# Reshaping an antibody against a Geodermatophilus monooxygenase

The starting design was an antibody Fv that sat against a helical stretch and neighboring strand of its target, an antibiotic biosynthesis monooxygenase from Geodermatophilus.

Target: MSTAILINCFEVAPDQDERFLTLWKQADELLRSRGGYRSTCLHKALGPQARFRYINVAELDAVETWQSIVSSPGFGAIAEQMRQFQPSPGLYAVEISHTVPSTEPA

Starting design: VH: QVQLVQSGAEVKKPGSSVKVSCRASGGSLYYYGVSWVRQAPGQGLEWMGGILQYYGVLHYAQKFQGRVTITADASTSTAYMELSSLRSEDTAVYYCARTGTEDDDSRGTYGLPFGYWGQGTLVTVSS VL: AIRMTQSPSSVSASVGDRVTITCRASQSISKYLAWYQQKPGKAPKLLIYSASTLQSGVPSRFSGSGSGTDFTLTISSLQPEDFATYYCQQYDTLTRTFGPGTKVDIK

Co-folded model of the target and the binder:
Amino acid sequence: MSTAILINCFEVAPDQDERFLTLWKQADELLRSRGGYRSTCLHKALGPQARFRYINVAELDAVETWQSIVSSPGFGAIAEQMRQFQPSPGLYAVEISHTVPSTEPA
Amino acid sequence: QVQLVQSGAEVKKPGSSVKVSCRASGGSLYYYGVSWVRQAPGQGLEWMGGILQYYGVLHYAQKFQGRVTITADASTSTAYMELSSLRSEDTAVYYCARTGTEDDDSRGTYGLPFGYWGQGTLVTVSS
Amino acid sequence: AIRMTQSPSSVSASVGDRVTITCRASQSISKYLAWYQQKPGKAPKLLIYSASTLQSGVPSRFSGSGSGTDFTLTISSLQPEDFATYYCQQYDTLTRTFGPGTKVDIK
Repeated sequence: MSTAILINCFEVAPDQDERFLTLWKQADELLRSRGGYRSTCLHKALGPQARFRYINVAELDAVETWQSIVSSPGFGAIAEQMRQFQPSPGLYAVEISHTVPSTEPA
Repeated sequence: QVQLVQSGAEVKKPGSSVKVSCRASGGSLYYYGVSWVRQAPGQGLEWMGGILQYYGVLHYAQKFQGRVTITADASTSTAYMELSSLRSEDTAVYYCARTGTEDDDSRGTYGLPFGYWGQGTLVTVSS
Repeated sequence: AIRMTQSPSSVSASVGDRVTITCRASQSISKYLAWYQQKPGKAPKLLIYSASTLQSGVPSRFSGSGSGTDFTLTISSLQPEDFATYYCQQYDTLTRTFGPGTKVDIK
């Protein structure tokens, strides 16, 4: 059990995209500098009916990476700035994975 | 004002387990760090472990690893600490404590000092 | 885990005295140091956080200073209600660590 998946869901009004993305990029740069992030993808909803306009999916080396980040004294300022967007973070492990191969011939 | 109310005193035999509860009134524990701290008679404060459900933080002091279990129930605003394989040296007052200060009670914050304490629960382990 | 030490382990003092308690961390904890007061039979009470910030409702005779590894709690003019045990505590890391305590007794 080495890899942990952080999924964080955000409620963002359409007129707040620029503000949200600015804050998210600042938080992302700070958190990536701590090491242990393997990848992160911020997804934007394709339509207006989605409850979460943005969903972040990050691959971490371990649960301990996330725990270290969120336990640091400075993290609260990041969390407070993002609170207006109703973040719903959680840690996950892959339970089932299927990959459909590309059929492009070699 | 958040108040932390702990379960009552317990007398236990060596080898048994104890589970102490800590209920918050006037607020939820889900968004805040909750730690357990014990104090043996005449001794200092000893951090046992902490939980922050919102971010999935759960960590134990090395001394208690394998014997302590900390959980929380967001629906009842109650945290729990269970200590197993009790010995006479586990006789102590057990406190729950929540993160925060008068100036900073931000949600989702583990990295704050303990501004809120329960009244303590005396656990006596004797044959 | 970060080890915390305190000095002195106890002090006898008179009302009106200036009392100084020191706390040392085994590695830098920046300013993330709290001080607690505990009276017999009572839960600890937060006095100071971030090394020098007074918690609301704490009398101004209490002050804290320091950063890195060396920290100080000062009571400028000891009052009868200040006889208690004082603990420092680092909150820089996931594992919290308390100092062993300093007992302040009346002379």

HC and LC mark the antibody's heavy and light chains, each numbered sequentially. HC Y55 lay against the target's hydrophobic W66, V70, F75 and P89, while HC Y54 hydrogen-bonded to the backbone of target P87. HC Y110 and LC L94 met target S71, LC Y32 rested on target P73, and HC R107 sat near another positive charge, target R83.

All structures and outcomes here were computed, so real binding may differ. Each design was built from, and compared with, the best so far, called the template.

## Design 1: HC Y to L at position 54, G to L at 108

HC Y54 touched target P87 and P89, and HC G108 grazed target F75 and A79. Predicted binding was much weaker. The complex could not be modelled confidently, leaving the cause open.

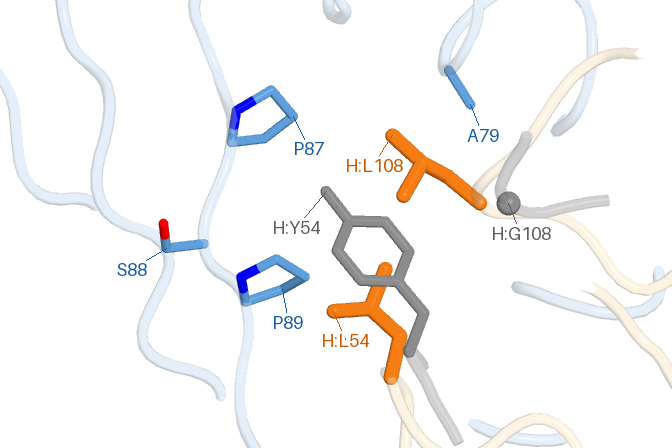
HC L54 and L108 near target A79, P87 and P89, with old side chains gray, new ones orange and target residues blue. The close-ups each come from a single predicted structure, whose polar contacts are dashed; the text counts only contacts that most of the models share.

## Design 2: HC Y to L at position 54, Y to F at 55; LC L to F at 94

Both HC tyrosines leaned on target P89, and LC L94 on target S71. The mutations were predicted to impair binding. No reliable pose emerged to show which mattered.

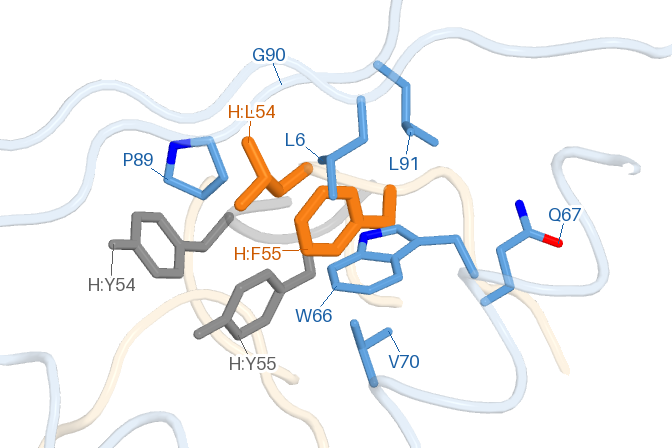
HC L54 and F55 beside target W66, V70 and P89.

## Design 3: HC Y to L at position 55, G to A at 111; LC L to R at 94

HC Y55 covered the hydrophobic patch, while HC G111 and LC L94 bordered target S71. Predicted binding was sharply reduced. The new contacts were uncertain, though leucine may have covered less of the patch than a ring.

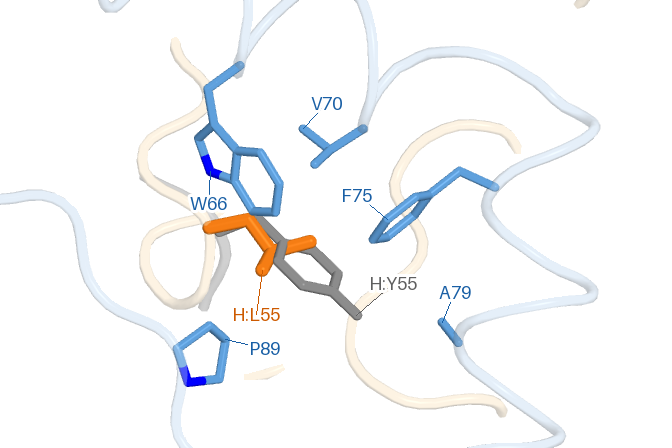
HC Y to L at position 55, among target W66, V70 and F75.

## Design 4: HC Y to F at position 54, S to T at 106; LC Y to R at 91

HC Y54 bonded to target P87, whereas HC S106 and LC Y91 only brushed target E80 and P73, respectively. Predicted binding was far weaker, with no dependable pose. Losing the HC tyrosine's hydroxyl may have contributed.

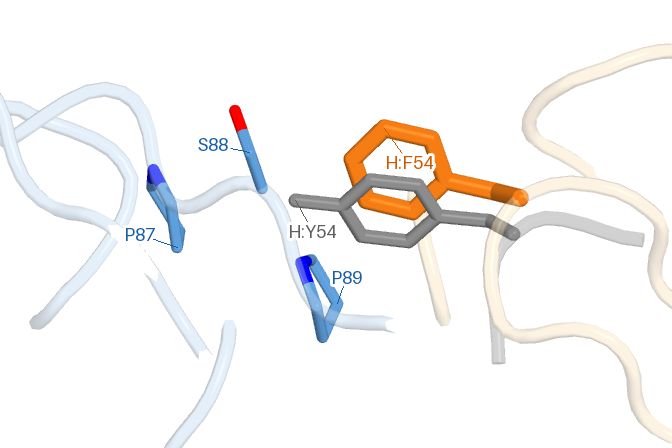
HC F54, overlaid on the template's pose, near target P87 and P89.

## Design 5: HC V to L at position 57, Y to F at 110; LC D to Y at 92

HC V57 contacted target Q67, HC Y110 met target S71, and LC D92 skimmed target P73. Replacing them reduced predicted binding. The structure was too uncertain to explain why.

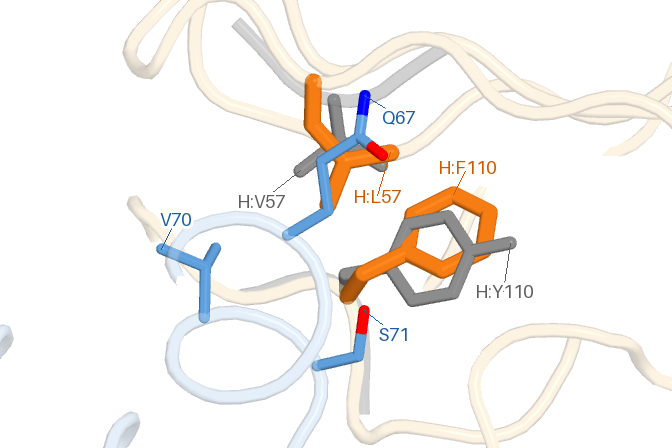
HC L57 and F110 with target Q67, V70 and S71.

## Design 6: HC Y to S at position 110; LC L to F at 94

Both original side chains rested on target S71. Predicted binding was weaker, and the antibody's placement unclear. Shrinking one neighbor while enlarging the other may have spoiled the fit against this helix.

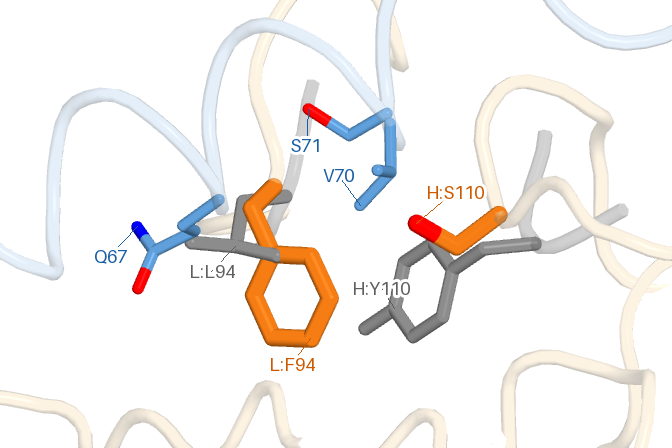
HC S110 and LC F94 near target Q67, V70 and S71.

## Design 7: HC Y to D at position 55, G to I at 56, L to G at 58

HC Y55 occupied the hydrophobic patch, and HC G56 and L58 lightly touched target Q67. This combination was predicted to impair binding severely. No pose was trustworthy, but burying aspartate's charge among nonpolar residues would probably be costly.

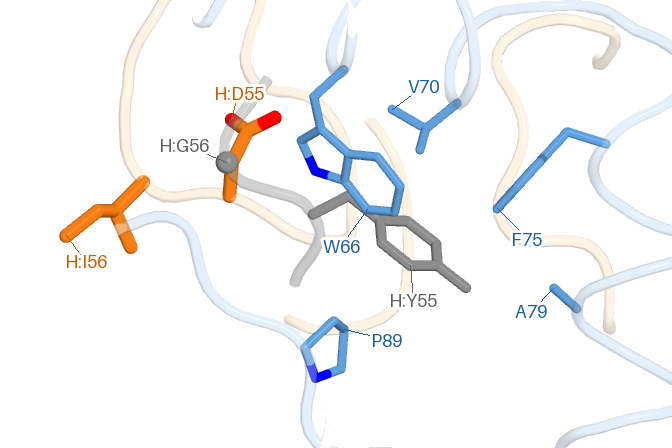
HC D55 and I56, overlaid on the template's pose, near target W66, F75 and P89.

## Design 8: LC Y to M at position 32, Y to N at 91

LC Y32 lay on target P73, with LC Y91 at its edge. Predicted binding was greatly reduced, and the geometry unresolved. Aromatic rings pair well with proline, so removing both may have cost useful packing.

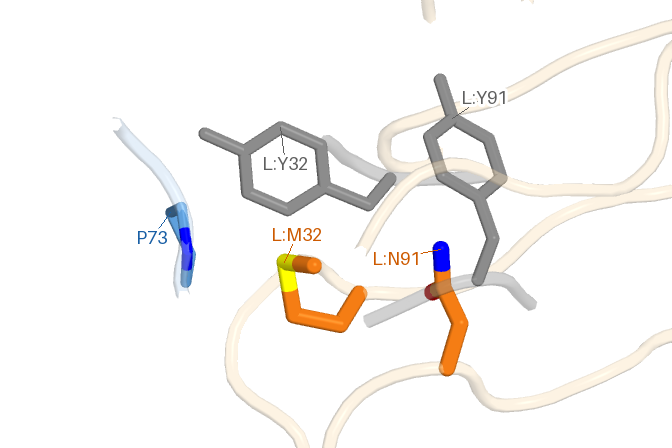
LC M32 and N91 beside target P73.

## Design 9: HC Y to I at position 55, Y to F at 110

These tyrosines met the hydrophobic patch and target S71, respectively. Without them, predicted binding was much weaker. No clear pose emerged, but hydrophobicity alone may not have been enough at HC 55.

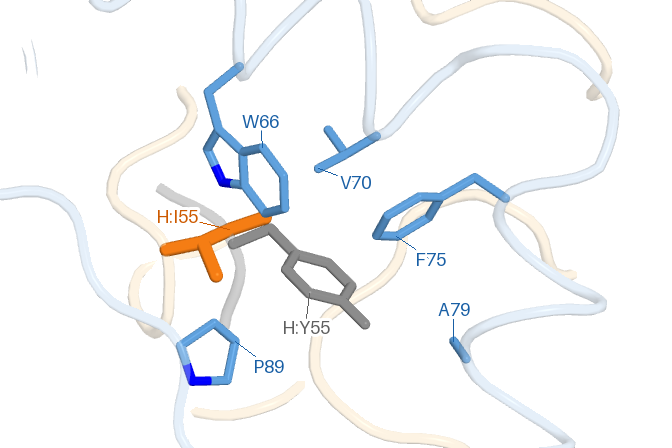
HC Y to I at position 55, among target W66, V70 and F75.

## Design 10: HC V to I at position 34, Y to W at 55, R to Y at 107

HC V34 had no lasting target contact, HC Y55 covered the patch, and HC R107 faced target R83. Predicted binding was improved, and this design became the template.

HC W55 met the same patch, though without the backbone hydrogen bond to target W66. HC Y107 lay against target R83, and HC I34 stayed off the interface. Elsewhere, HC D105 gained a salt bridge to target R83 while nearing the like-charged E80, HC T109 reached target G76, and LC L94 left target S71. A broader ring and relief of arginine repulsion were both plausible contributors.

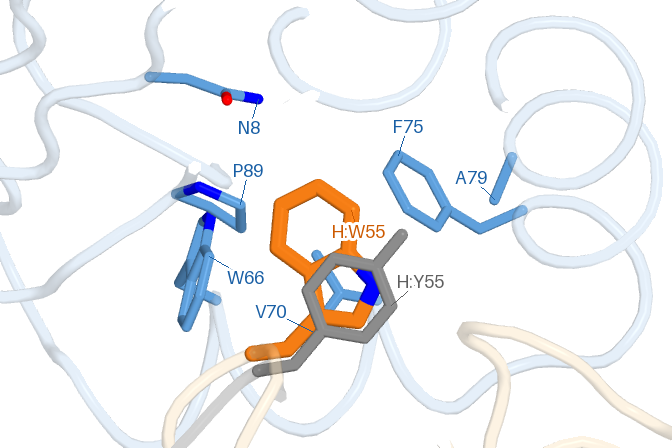
HC Y to W at position 55, among target W66, V70, F75 and P89.

## Design 11: HC Y to R at position 54, G to I at 56

HC Y54 touched target P87 and P89, while HC G56 offered only a backbone hydrogen bond to target Q67. The pair was predicted to improve binding and was carried forward.

HC R54 kept the hydrogen bond to target P87 but lost the ring's packing. HC I56 kept its backbone bond and reached target P89, G90 and L91, while HC W55 gained target P87. The added nonpolar contact may have outweighed losing HC D105's salt bridge and HC G111's backbone bond to target S71.

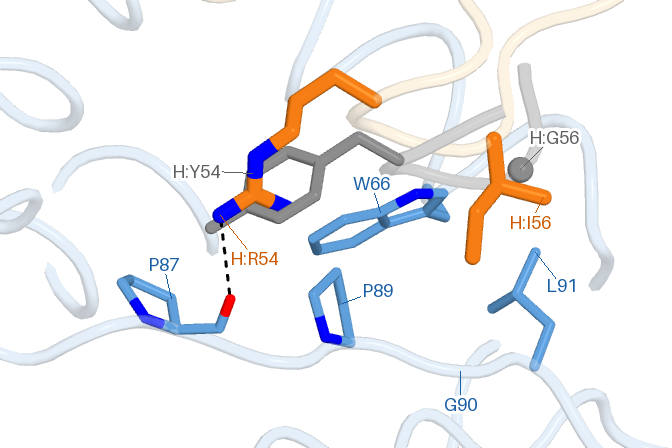
HC R54 and I56 along target P87, P89, G90 and L91.

## Design 12: HC Y to T at position 107; LC L to M at 94

In the new template, HC Y107 lay along target R83, and LC L94 met target Q67, S68 and S71. Predicted binding was far weaker. Threonine hardly reached R83 and methionine lost S68, suggesting poorer packing at both sites.

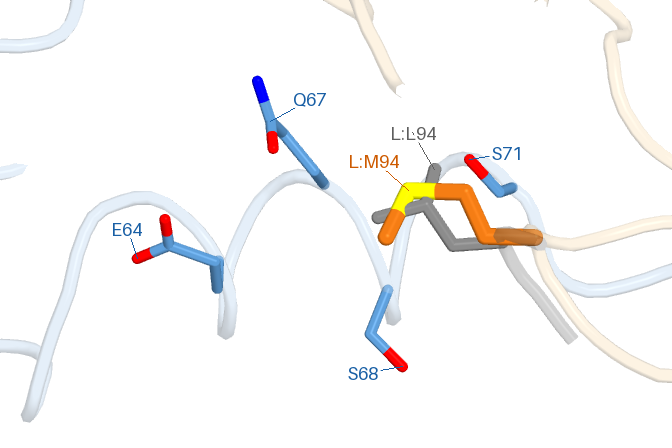
LC L to M at position 94, near target Q67, S68 and S71.

## Design 13: HC Y to F at position 107, G to N at 111; LC D to R at 92

HC Y107 contacted target R83, while HC G111 and LC D92 skirted target S72 and P73. The mutations greatly reduced predicted binding. Without a credible pose, the contacts offered no explanation.

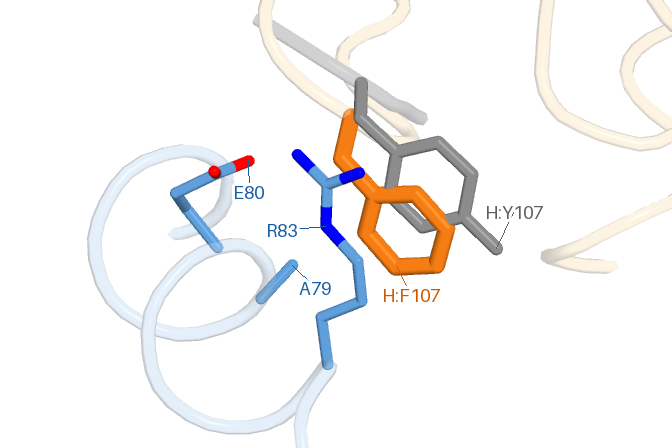
HC Y to F at position 107, near target A79, E80 and R83.

## Design 14: HC I to L at position 56, Y to H at 110; LC R to Y at 96

HC I56 lined the target's strand, HC Y110 touched target S71, and LC R96 had no consistent target partner. Much weaker predicted binding followed. The arrangement was too uncertain to single out a cause.

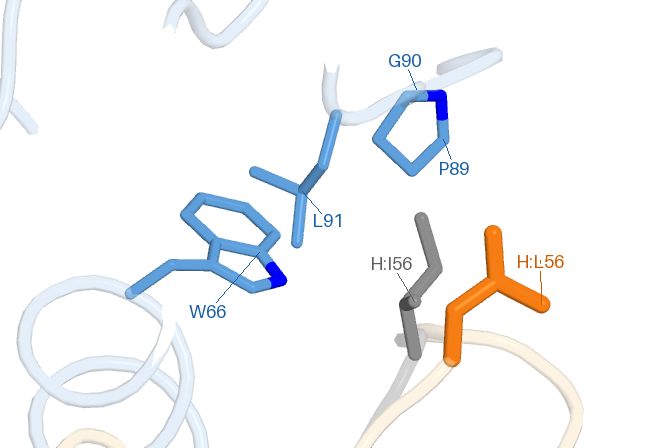
HC L56, overlaid on the template's pose, near target W66, P89 and L91.

## Design 15: HC Y to F at position 107; LC L to A at 94

HC Y107 rested on target R83, and LC L94 on target Q67, S68 and S71. Predicted binding was sharply reduced. Phenylalanine lost steady contact, alanine only grazed S71, and HC W55 left target P87. The missing hydroxyl or leucine bulk probably mattered more than a new hydrogen bond from HC H59 to target S71.

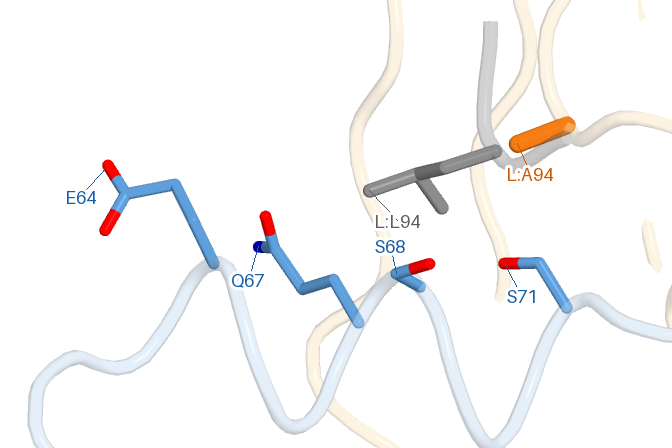
LC L to A at position 94, near target Q67, S68 and S71.

## Design 16: HC R to Y at position 54, W to Y at 55, Y to R at 107

HC R54 bonded to target P87, HC W55 spanned the patch out to target A79 and P87, and HC Y107 met target R83. These reversions were predicted to impair binding greatly.

HC Y54 regained target P89 and LC Y91 gained target P73, but HC Y55 fell short of P87 and HC R107 again faced R83. The smaller ring or the paired positive charges could have been responsible.

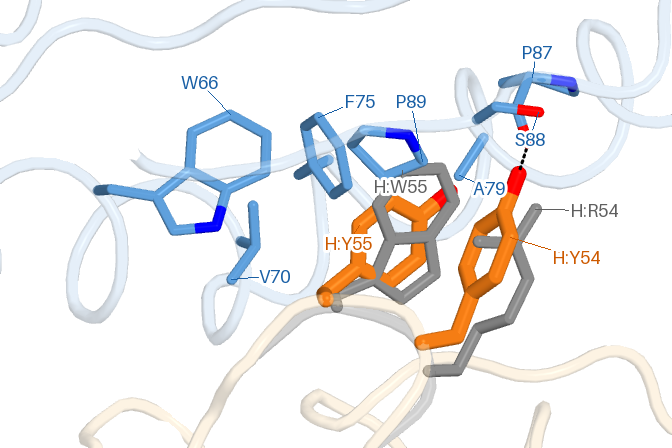
HC Y54 and Y55 with target W66, F75, P87 and P89.

## Design 17: HC W to Y at position 55, I to G at 56, V to L at 57

HC W55 and I56 covered the patch and strand, while HC V57 brushed target Q67 and V70. Predicted binding was reduced. Tyrosine lost target A79 and P87, and glycine lost the strand. Leucine's new contacts with target V70 and S71 apparently did not compensate.

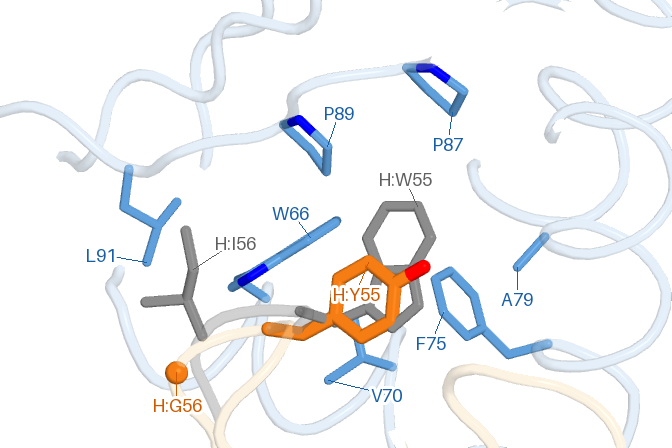
HC Y55 and G56 near target W66, P87, P89 and L91.

## Design 18: HC R to Y at position 54, S to G at 106, L to K at 112

HC R54 hydrogen-bonded to target P87, while HC S106 and L112 made no stable target contact. Predicted binding was stronger, making this the template.

HC Y54 kept that bond and added packing against target P87 and P89. HC K112 formed a salt bridge with target E80, while HC G106 stayed clear. HC T109 and the like-charged HC D104 also approached E80, and HC G111 regained its backbone bond to target S71. The ring and salt bridge may have offset the backbone bonds lost from HC W55 and L58 to target W66 and Q67.

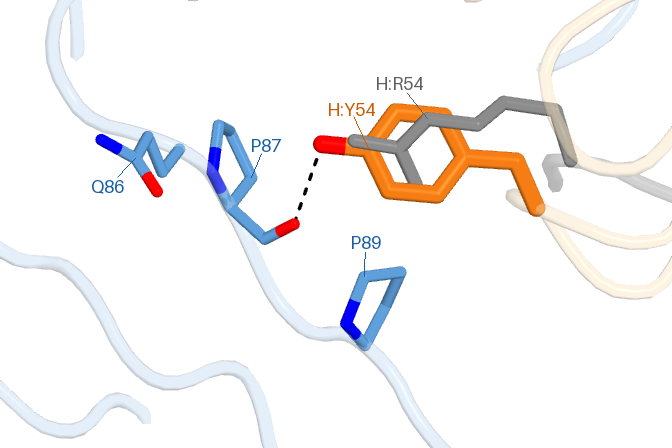
HC R to Y at position 54, beside target Q86, P87 and P89.

## The resulting antibody

Design 18 was best overall, with predicted binding far stronger than at the start and a moderately confident interface. It carried the new HC residues I34, W55, I56, G106, Y107 and K112, with the LC unchanged.

Final design: VH: QVQLVQSGAEVKKPGSSVKVSCRASGGSLYYYGISWVRQAPGQGLEWMGGILQYWIVLHYAQKFQGRVTITADASTSTAYMELSSLRSEDTAVYYCARTGTEDDDGYGTYGKPFGYWGQGTLVTVSS VL: AIRMTQSPSSVSASVGDRVTITCRASQSISKYLAWYQQKPGKAPKLLIYSASTLQSGVPSRFSGSGSGTDFTLTISSLQPEDFATYYCQQYDTLTRTFGPGTKVDIK

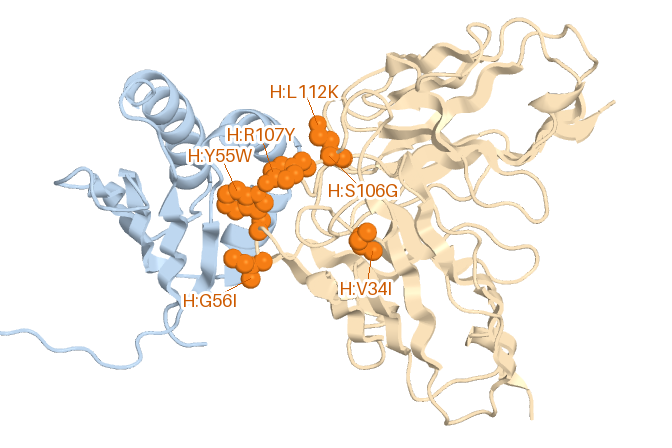
The final complex, with the target pale blue, the antibody pale orange and side chains that differ from the start as orange spheres.

## What this target wants

The predictions favored broad nonpolar coverage: tryptophan at HC 55 against target W66, F75, A79, P87 and P89, and isoleucine at HC 56 along target P89 to L91. At HC 54 they favored a hydrogen-bond donor for the target's P87 backbone, with tyrosine also supplying packing.

Around the target's charged helix, they favored tyrosine at HC 107 against R83, with complementary charges nearby: HC D105 for target R83 and HC K112 for target E80.

They argued against nonaromatic residues at HC 55, arginine facing target R83, and replacing HC Y110, LC L94 or the LC tyrosines beside target P73. Because mutations always came in groups, each of these preferences is an inference from combinations.